Client: The target is the HPr-rel-A system PqqD family peptide chaperone from Methylobacter sp.

Target sequence: MTLFSINEQVSIRQLGQDYLAYSAQTNQTIVLESLAYRLLKLLAEPLNIDDLLTIVKNEAEFAGMEVDDKTVYLETVLRELSARGFIVKVLTGSDY

Starting nanobody, numbered sequentially along the chain: EVQLVESGGGLVQAGGSLRLSCVASGITYEFGIRAWYRQPPGNERDWVATIVYDRTIYADSVKGRFTVSRDNAKNTLYLQMNSLEPEDTATYYCWDGGSQIWGQGTLVTVSS

In silico complex, binder last:
């Protein structure tokens, strides 16, 4: 079971109606879409993908999608956030 | 602010093809999610397809018949619709996930 958490080196700023995230780990700045912003807020505490999906399953971005499609969408966003240093994978609780 | 304008809709016979365009202006988000939805007459808006980063995801009802593509130089999202059926009749909308803005819609009518 993989847990995700926001990278401690990330800062988020509001610019008008938009949010920007900066990662000091990768020195990257991105403009956050609504779902990405909400995921970063939720990941202030470690969560797995099933927990995240349960929380965000009714977001506008997923309207009309089946569960498998929502999962592919969410996995893609999480992978890209991780690759750019905005979230990290953490050790599973099963190791304790 | 993002603005989206769809075009390319029209009347087509079953089995035919159409290509829809969605021209965007304004800010491009890093994970710039763009999607196609459709609203059949008298029904709710249904999801058709989504492009998220380098991935494309399709509703089961359109897999193999519809293809989404993007031209970044023209800031345009496309929906290629092949093997059209009467149940594909709908107003097709482009949606931008970053701004959560809808286009005005373009009507596609598929006659039997």
């Amino acid at each position: 079971m993989t847990l995700f958490s926001i990278n401690e080196q990330v800062s988020i700023r509001q610019l008008g109606q938009d949010y920007l995230a900066y990662s000091a780990q990768t020195n990257q700045t991105i403009v956050l879409e609504s779902l990405a912003y909400r995921l970063l807020k939720l990941l202030a505490e470690p969560l797995n993908i099933d927990d995240l999906l349960t929380i965000v399953k009714n977001e506008a971005e997923f309207a009309g999608m089946e569960v498998d499609d929502k999962t592919v969408y969410l996995e893609t966003v999480l992978r890209e956030l991780s690759a750019r240093g905005f979230i990290v994978k953490v050790l599973t609780g099963s190791d304790y | 602010e993002v603005q989206l304008v769809e075009s390319g809709g029209g009347l087509v016979q079953a089995g035919g093809s159409l290509r829809l365009s969605c021209v965007a202006s304004g800010i491009t988000y890093e994970f710039g999610i763009r999607a196609w939805y459709r609203q059949p007459p008298g029904n709710e808006r249904d999801w058709v397809a989504t492009i998220v980063y380098d991935r494309t995801i399709y509703a089961d009802s359109v897999k193999g018949r519809f293809t989404v593509s993007r031209d970044n130089a023209k800031n345009t999202l496309y929906l290629q619709m092949n093997s059209l059926e009467p149940e594909d009749t709908a107003t097709y909308y482009c949606w931008d996930g970053g701004s959560q803005i809808w286009g005005q819609g373009t009507l596609v009518t598929v006659s039997s």

Consultant: All structures and binding outcomes here are computational predictions, not measurements.

Client: What does I27N+R55K+G98I do to the starting nanobody?

Consultant: It gives a poorer predicted binder, with no reliable placement on the target. Beforehand, binder I27 in CDR1 has no stable contact, and G98 in CDR3 only grazes target E33 and S34. Binder R55 in CDR2 rests on target T76 near the similarly charged R79, and lysine keeps that charge. No single edit can be blamed, and the start remains the parent sequence.

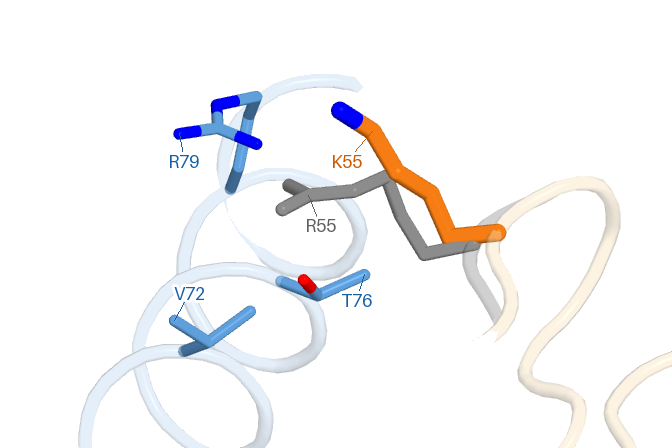
R55K laid onto the earlier pose, with the old side chain gray, the new one orange, and target V72, T76 and R79 blue. These views use one predicted model apiece and draw its polar contacts as dashes; the text follows the consensus of the predictions, so the two can differ.

Client: What about G97S+G98F, in CDR3?

Consultant: This mutant is a far better predicted binder. Both glycines hardly reach the target, whereas S97 hydrogen-bonds to target E33 and F98 lies against target V31, L32 and E33. The ring plausibly helps by covering a hydrophobic stretch of strand, though the two edits cannot be separated.

Elsewhere, binder Y53 gains target V77 and binder D54 forms a salt bridge with target R79. Binder E30 and F31 lose target I30, and F31 also loses target E80. This becomes the parent sequence.

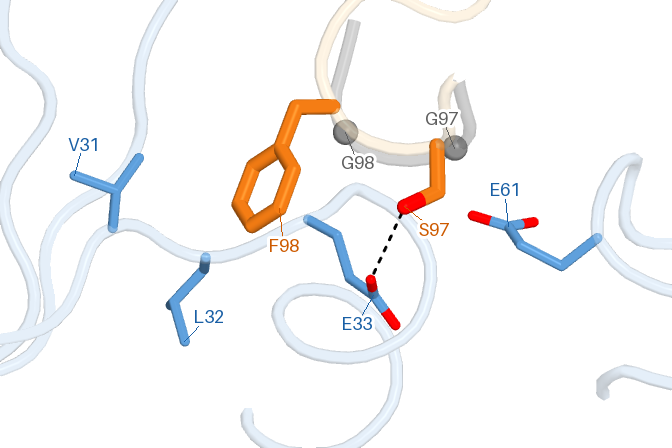
G97S+G98F beside target V31, L32, E33 and E61.

Client: How does Y29N+E30L+F98W fare?

Consultant: It is a far poorer predicted binder and is set aside. In the parent sequence, Y29 in CDR1 hydrogen-bonds to target D18 and shares target V31 with binder F98, while binder E30 skims target R84. Removing one ring and enlarging the other may spoil the fit around V31, but the mutant's pose is too uncertain to tell.

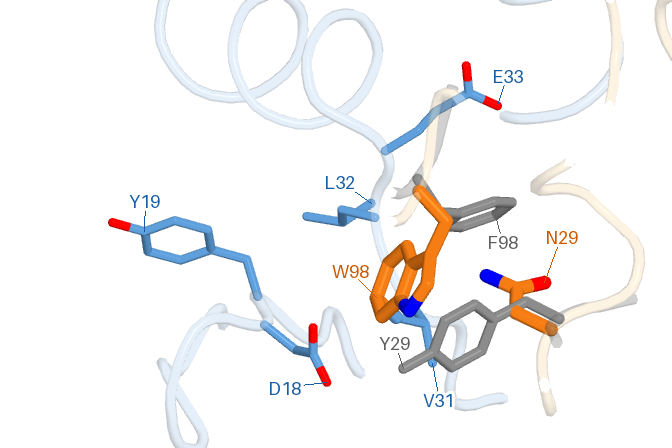
Y29N and F98W with target D18, Y19, V31, L32 and E33.

Client: And F31L+Y53S+D54T, across CDR1 and CDR2?

Consultant: That is also a far poorer predicted binder, and no dependable complex emerges. Binder F31 has no persistent contact at this stage, but Y53 lies along the target helix at T76, V77 and E80, and D54 pairs with target R79. Serine offers much less surface and threonine has no charge, so either could cost something. The parent sequence stands.

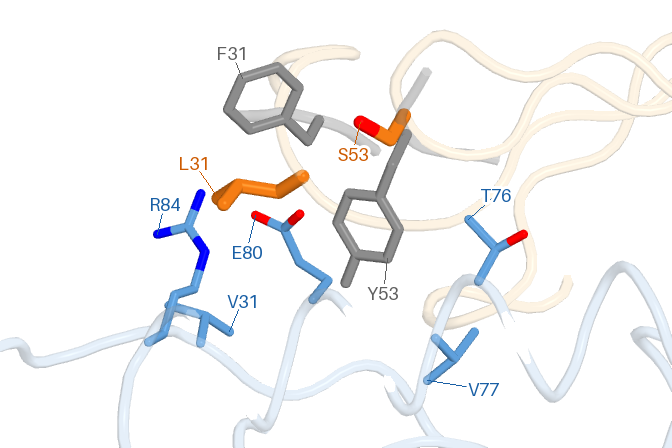
F31L and Y53S laid onto the earlier pose, with target V31, T76, V77, E80 and R84.

Client: What happens with I33G+Y53F+Q100G?

Consultant: The result is a better predicted binder. In CDR1, I33 packs against target E33 and Y73, while G33 instead makes a backbone hydrogen bond to Y73, perhaps because removing the side chain lets the tyrosine approach. Binder F53 keeps target T76 and E80 but drops V77, and Q100G in CDR3 gives up only glancing contacts.

Binder F31 also gains target I30, A36 and E80. Credit belongs to the set, and all three edits enter the parent sequence.

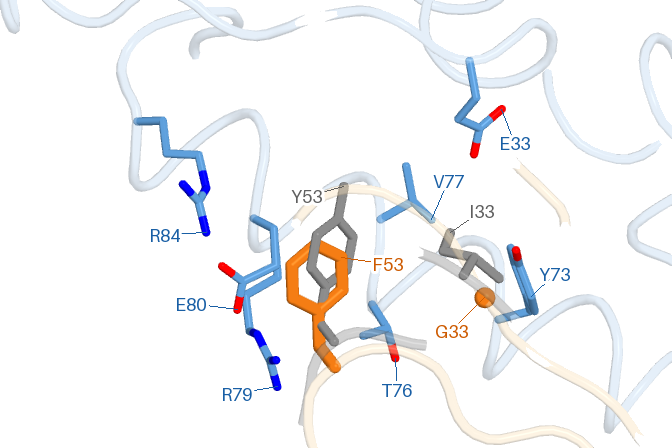
I33G and Y53F among target E33, Y73, T76, V77 and E80.

Client: How about I57L+F98Y?

Consultant: Predicted binding is about the same. In CDR2, L57 keeps isoleucine's contacts with target D69, V72 and Y73 and adds M65. Binder Y98 holds target V31 but not L32 or E33. Meanwhile, binder S97 gains a hydrogen bond to target E33, and binder E30 loses a salt bridge to target R84. These shifts may offset one another, and neither edit is kept.

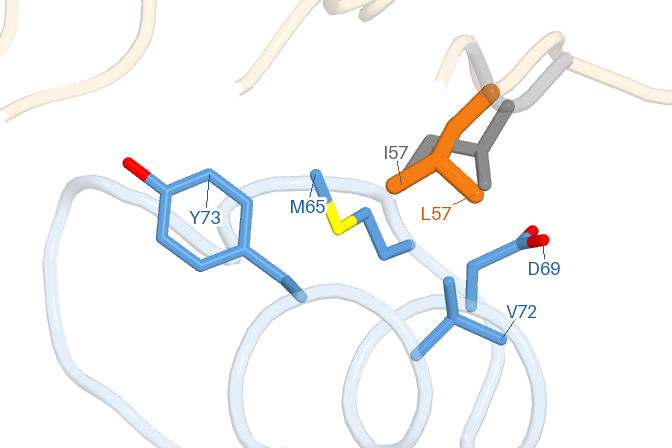
I57L against target M65, D69, V72 and Y73.

Client: What does G32S+I57L+G100Q give?

Consultant: A comparable predicted binder, so the parent sequence stays. In CDR1, G32 brushes target E33 and Y73, while S32 has no lasting contact. Binder L57 trades target D69 for M65, and Q100 just reaches target S34 and A60. Binder G33 loses its hydrogen bond to target Y73 and binder F31 loses target A36, so neither contact appears indispensable.

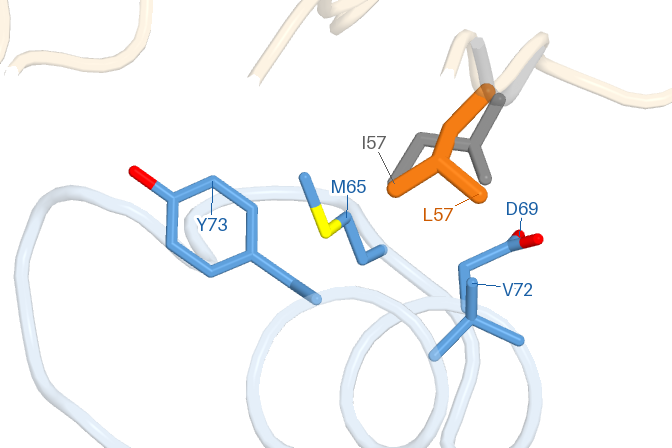
I57L with target M65, D69, V72 and Y73 alongside.

Client: And V52S+W95F+S97H?

Consultant: This is a much poorer predicted binder and is discarded. In the parent sequence, V52 in CDR2 sits on target Y73 and T76, W95 in CDR3 covers target A60 and E61, and S97 also meets E61. The edits make the first position polar, shrink the second and enlarge the third. Any of these could disturb packing on the helices, but there is no trustworthy pose to show which.

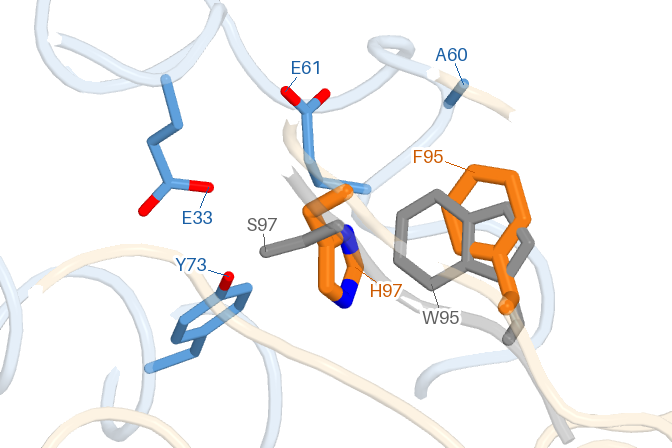
W95F and S97H near target E33, A60, E61 and Y73.

Client: What about Y29F+G32S, both in CDR1?

Consultant: The pair makes a poorer predicted binder and is not kept. Binder F29 rests on target V31 as tyrosine does, and S32 lacks glycine's faint contacts. Binder F31 again loses target A36, and binder G33 its bond to target Y73, suggesting that serine shifts the loop. The earlier G32S mutant tolerates those same losses, however, so the contacts do not fully explain the decline.

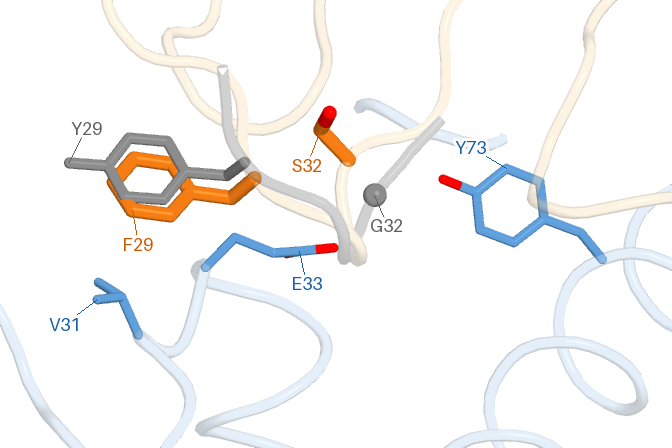
Y29F+G32S beside target V31, E33 and Y73.

Client: How does I57L+G100Q compare?

Consultant: It is roughly level with the parent sequence in predicted binding, and does not replace it. Binder L57 adds target M65 to D69, V72 and Y73, while Q100 only skirts target S34, A60 and E61. Position 57 seems to accept either branched hydrophobic residue, and position 100 looks peripheral.

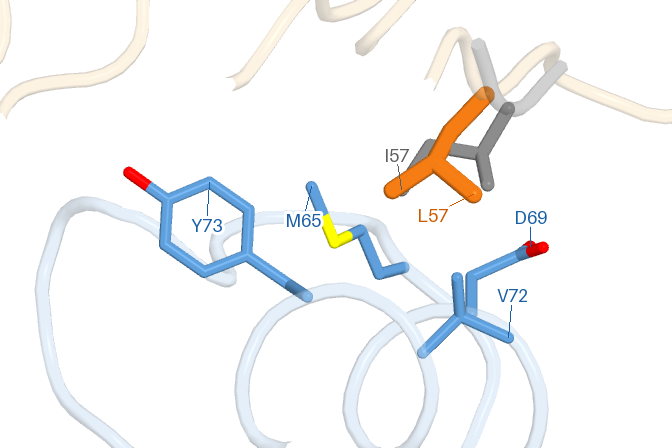
I57L facing target M65, D69, V72 and Y73.

Client: What comes of F31W+G32I+D54M?

Consultant: A far poorer predicted binder, so the edits are dropped. Binder F31 nestles among target I30, A36, V77, E80, L81 and R84, but W31 retains only I30 and L81, as though too large for this partly hydrophobic pocket. Binder I32 merely grazes target E33, and M54 cannot keep the salt bridge to target R79. Binder G33 also loses its bond to target Y73, although binder S97 gains one to target E33.

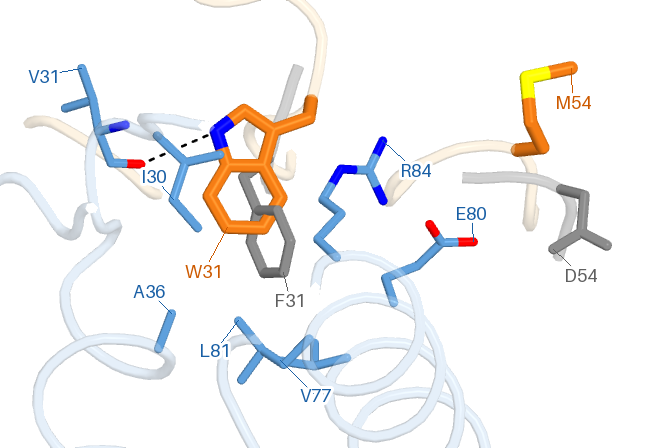
F31W and D54M with target I30, A36, V77, E80, L81 and R84.

Client: And Y29F+G100Q?

Consultant: Predicted binding hardly changes, and the parent sequence is retained. Binder F29 lacks tyrosine's steady contact with target V31 here, and Q100 lightly touches target S34, A60 and E61. Y29F and G32S are thus each tolerated in other company, so their poorer showing together may reflect the combination.

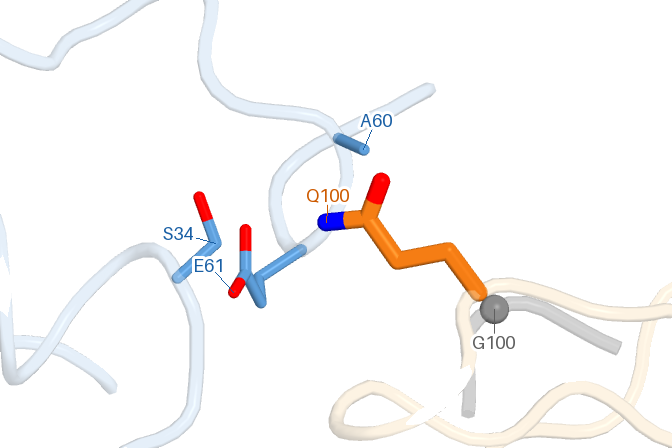
G100Q near target S34, A60 and E61.

Client: What is the effect of E30D+F53H+S97I?

Consultant: The mutant is a far poorer predicted binder, with no convincing docked arrangement. In the parent sequence, which stays, E30 pairs with target R84, F53 lies on target T76 and E80, and S97 meets target E61. Aspartate shortens the acid's reach, histidine makes the ring smaller and more polar, and isoleucine adds branched bulk. Each is a possible cause.

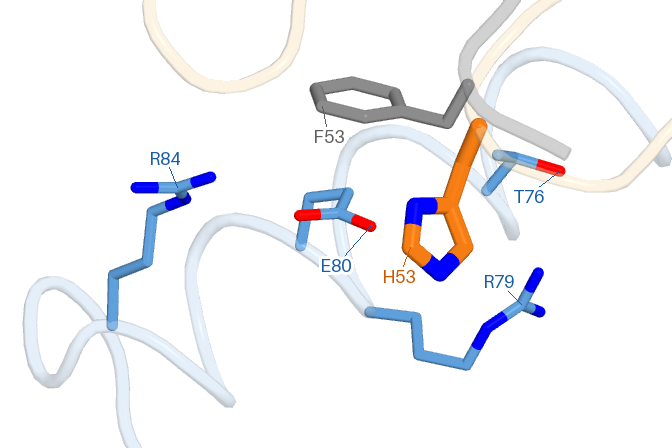
F53H beside target T76, R79, E80 and R84.

Client: How about F53Y+S97A+F98Y?

Consultant: It is a poorer predicted binder and is not adopted. Binder Y53 keeps target T76 and E80, and A97 keeps target E61. Binder Y98 holds target V31 and E33, loses L32 and gains a hydrogen bond to D18. Since F98Y is tolerated earlier, the missing serine hydroxyl or the added hydroxyl at position 53 may matter, but these similar contacts offer no clear explanation.

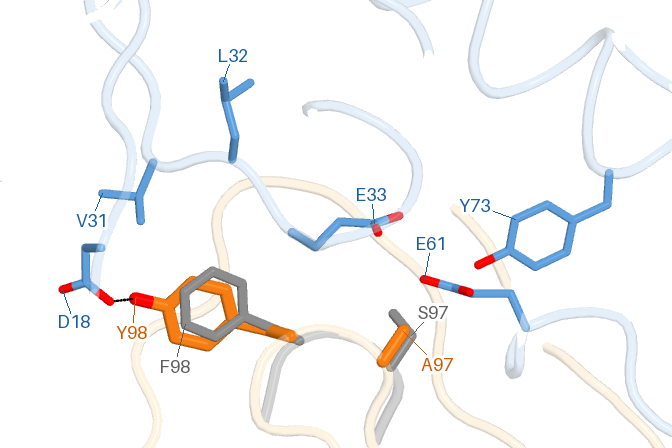
S97A and F98Y among target D18, V31, L32, E33 and E61.

Client: What does F31Y+T50I do?

Consultant: It yields a much poorer predicted binder that cannot be placed with confidence, so the parent sequence holds. Tyrosine would bring a hydroxyl into binder F31's pocket by target I30, V77 and L81, where burying it could be costly. In CDR2, T50 fits against target M65 and Y73, which the larger isoleucine might crowd.

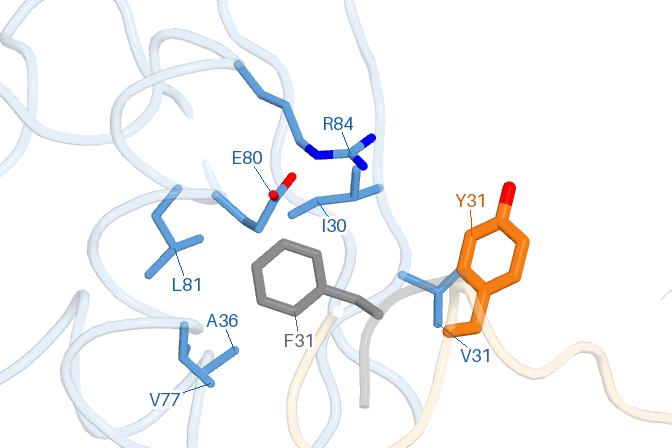
F31Y laid onto the earlier pose, with target I30, A36, V77, E80, L81 and R84.

Client: And T50I+I57H, within CDR2?

Consultant: This too is a far poorer predicted binder, lacking a reliable pose, and is left behind. Binder T50 and I57 both touch target Y73, with T50 also on target M65 and I57 on target D69 and V72. A polar ring may suit that patch less than isoleucine or leucine. Both T50I mutants fare badly, which casts suspicion on that edit without isolating it.

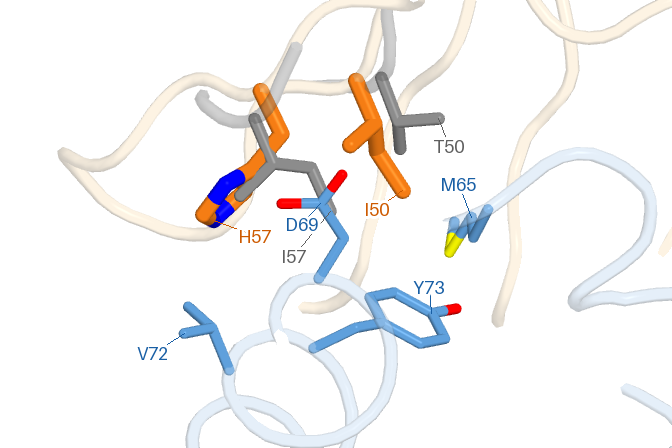
T50I+I57H against target M65, D69, V72 and Y73.

Client: What happens with F53Y+D54E?

Consultant: It is about as good a predicted binder as the parent sequence, which is kept. Binder Y53 adds target V77, while E54 loses aspartate's salt bridge to target R79. Binder Y29 and S97 gain hydrogen bonds to target D18 and E33, respectively. Binder E30 loses its bridge to target R84, and binder F31 loses target A36 and E80. Both salt bridges therefore seem expendable, at least when other contacts form.

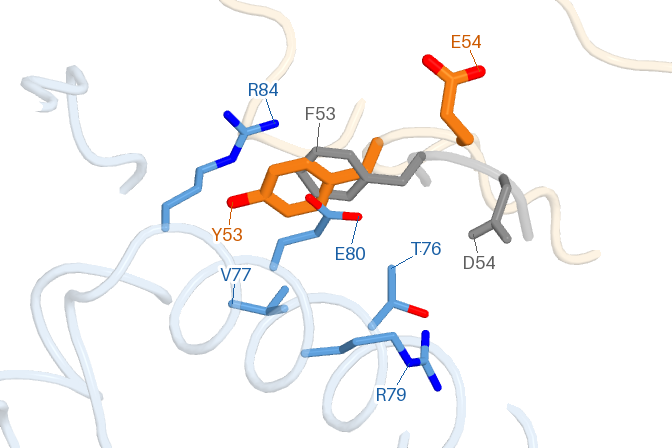
F53Y+D54E beside target T76, V77, R79, E80 and R84.

Client: Which design is best overall?

Consultant: The one carrying I33G+Y53F+G97S+G98F+Q100G. It is a far better predicted binder than the start, with a confidently modelled interface.

Its sequence: EVQLVESGGGLVQAGGSLRLSCVASGITYEFGGRAWYRQPPGNERDWVATIVFDRTIYADSVKGRFTVSRDNAKNTLYLQMNSLEPEDTATYYCWDSFSGIWGQGTLVTVSS

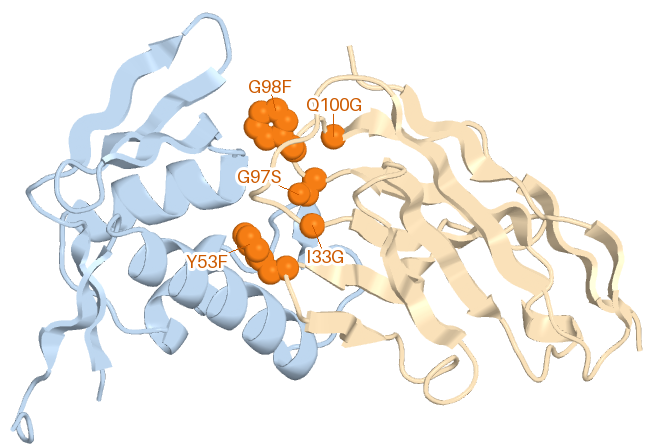
The whole final complex, with the target pale blue, the binder pale orange and side chains that differ from the start as orange spheres.

Client: What does this target want from a binder?

Consultant: The predictions favor well-fitted rings with small residues nearby. In CDR3, that means F98 over target V31 to E33 with S97 beside it, the pair behind the largest gain, and W95 on target A60 and E61. In CDR1, they favor F31 in the pocket around target I30, V77 and L81, followed by glycines at 32 and 33.

Along the target helix from D69 to E80, they favor binder T50 and V52, phenylalanine or tyrosine at 53, and isoleucine or leucine at 57. The binder's framework Y37 and W47 cover the target loop from A63 to M65, though no mutant tests them. Binder E30 and D54 complement target R84 and R79 but appear less essential.

The edits to avoid, judging only from mutants with several at once, are those that replace F31, add bulk at 50 or 97, or put serine or histidine in place of the packing residues at 52, 53 and 57.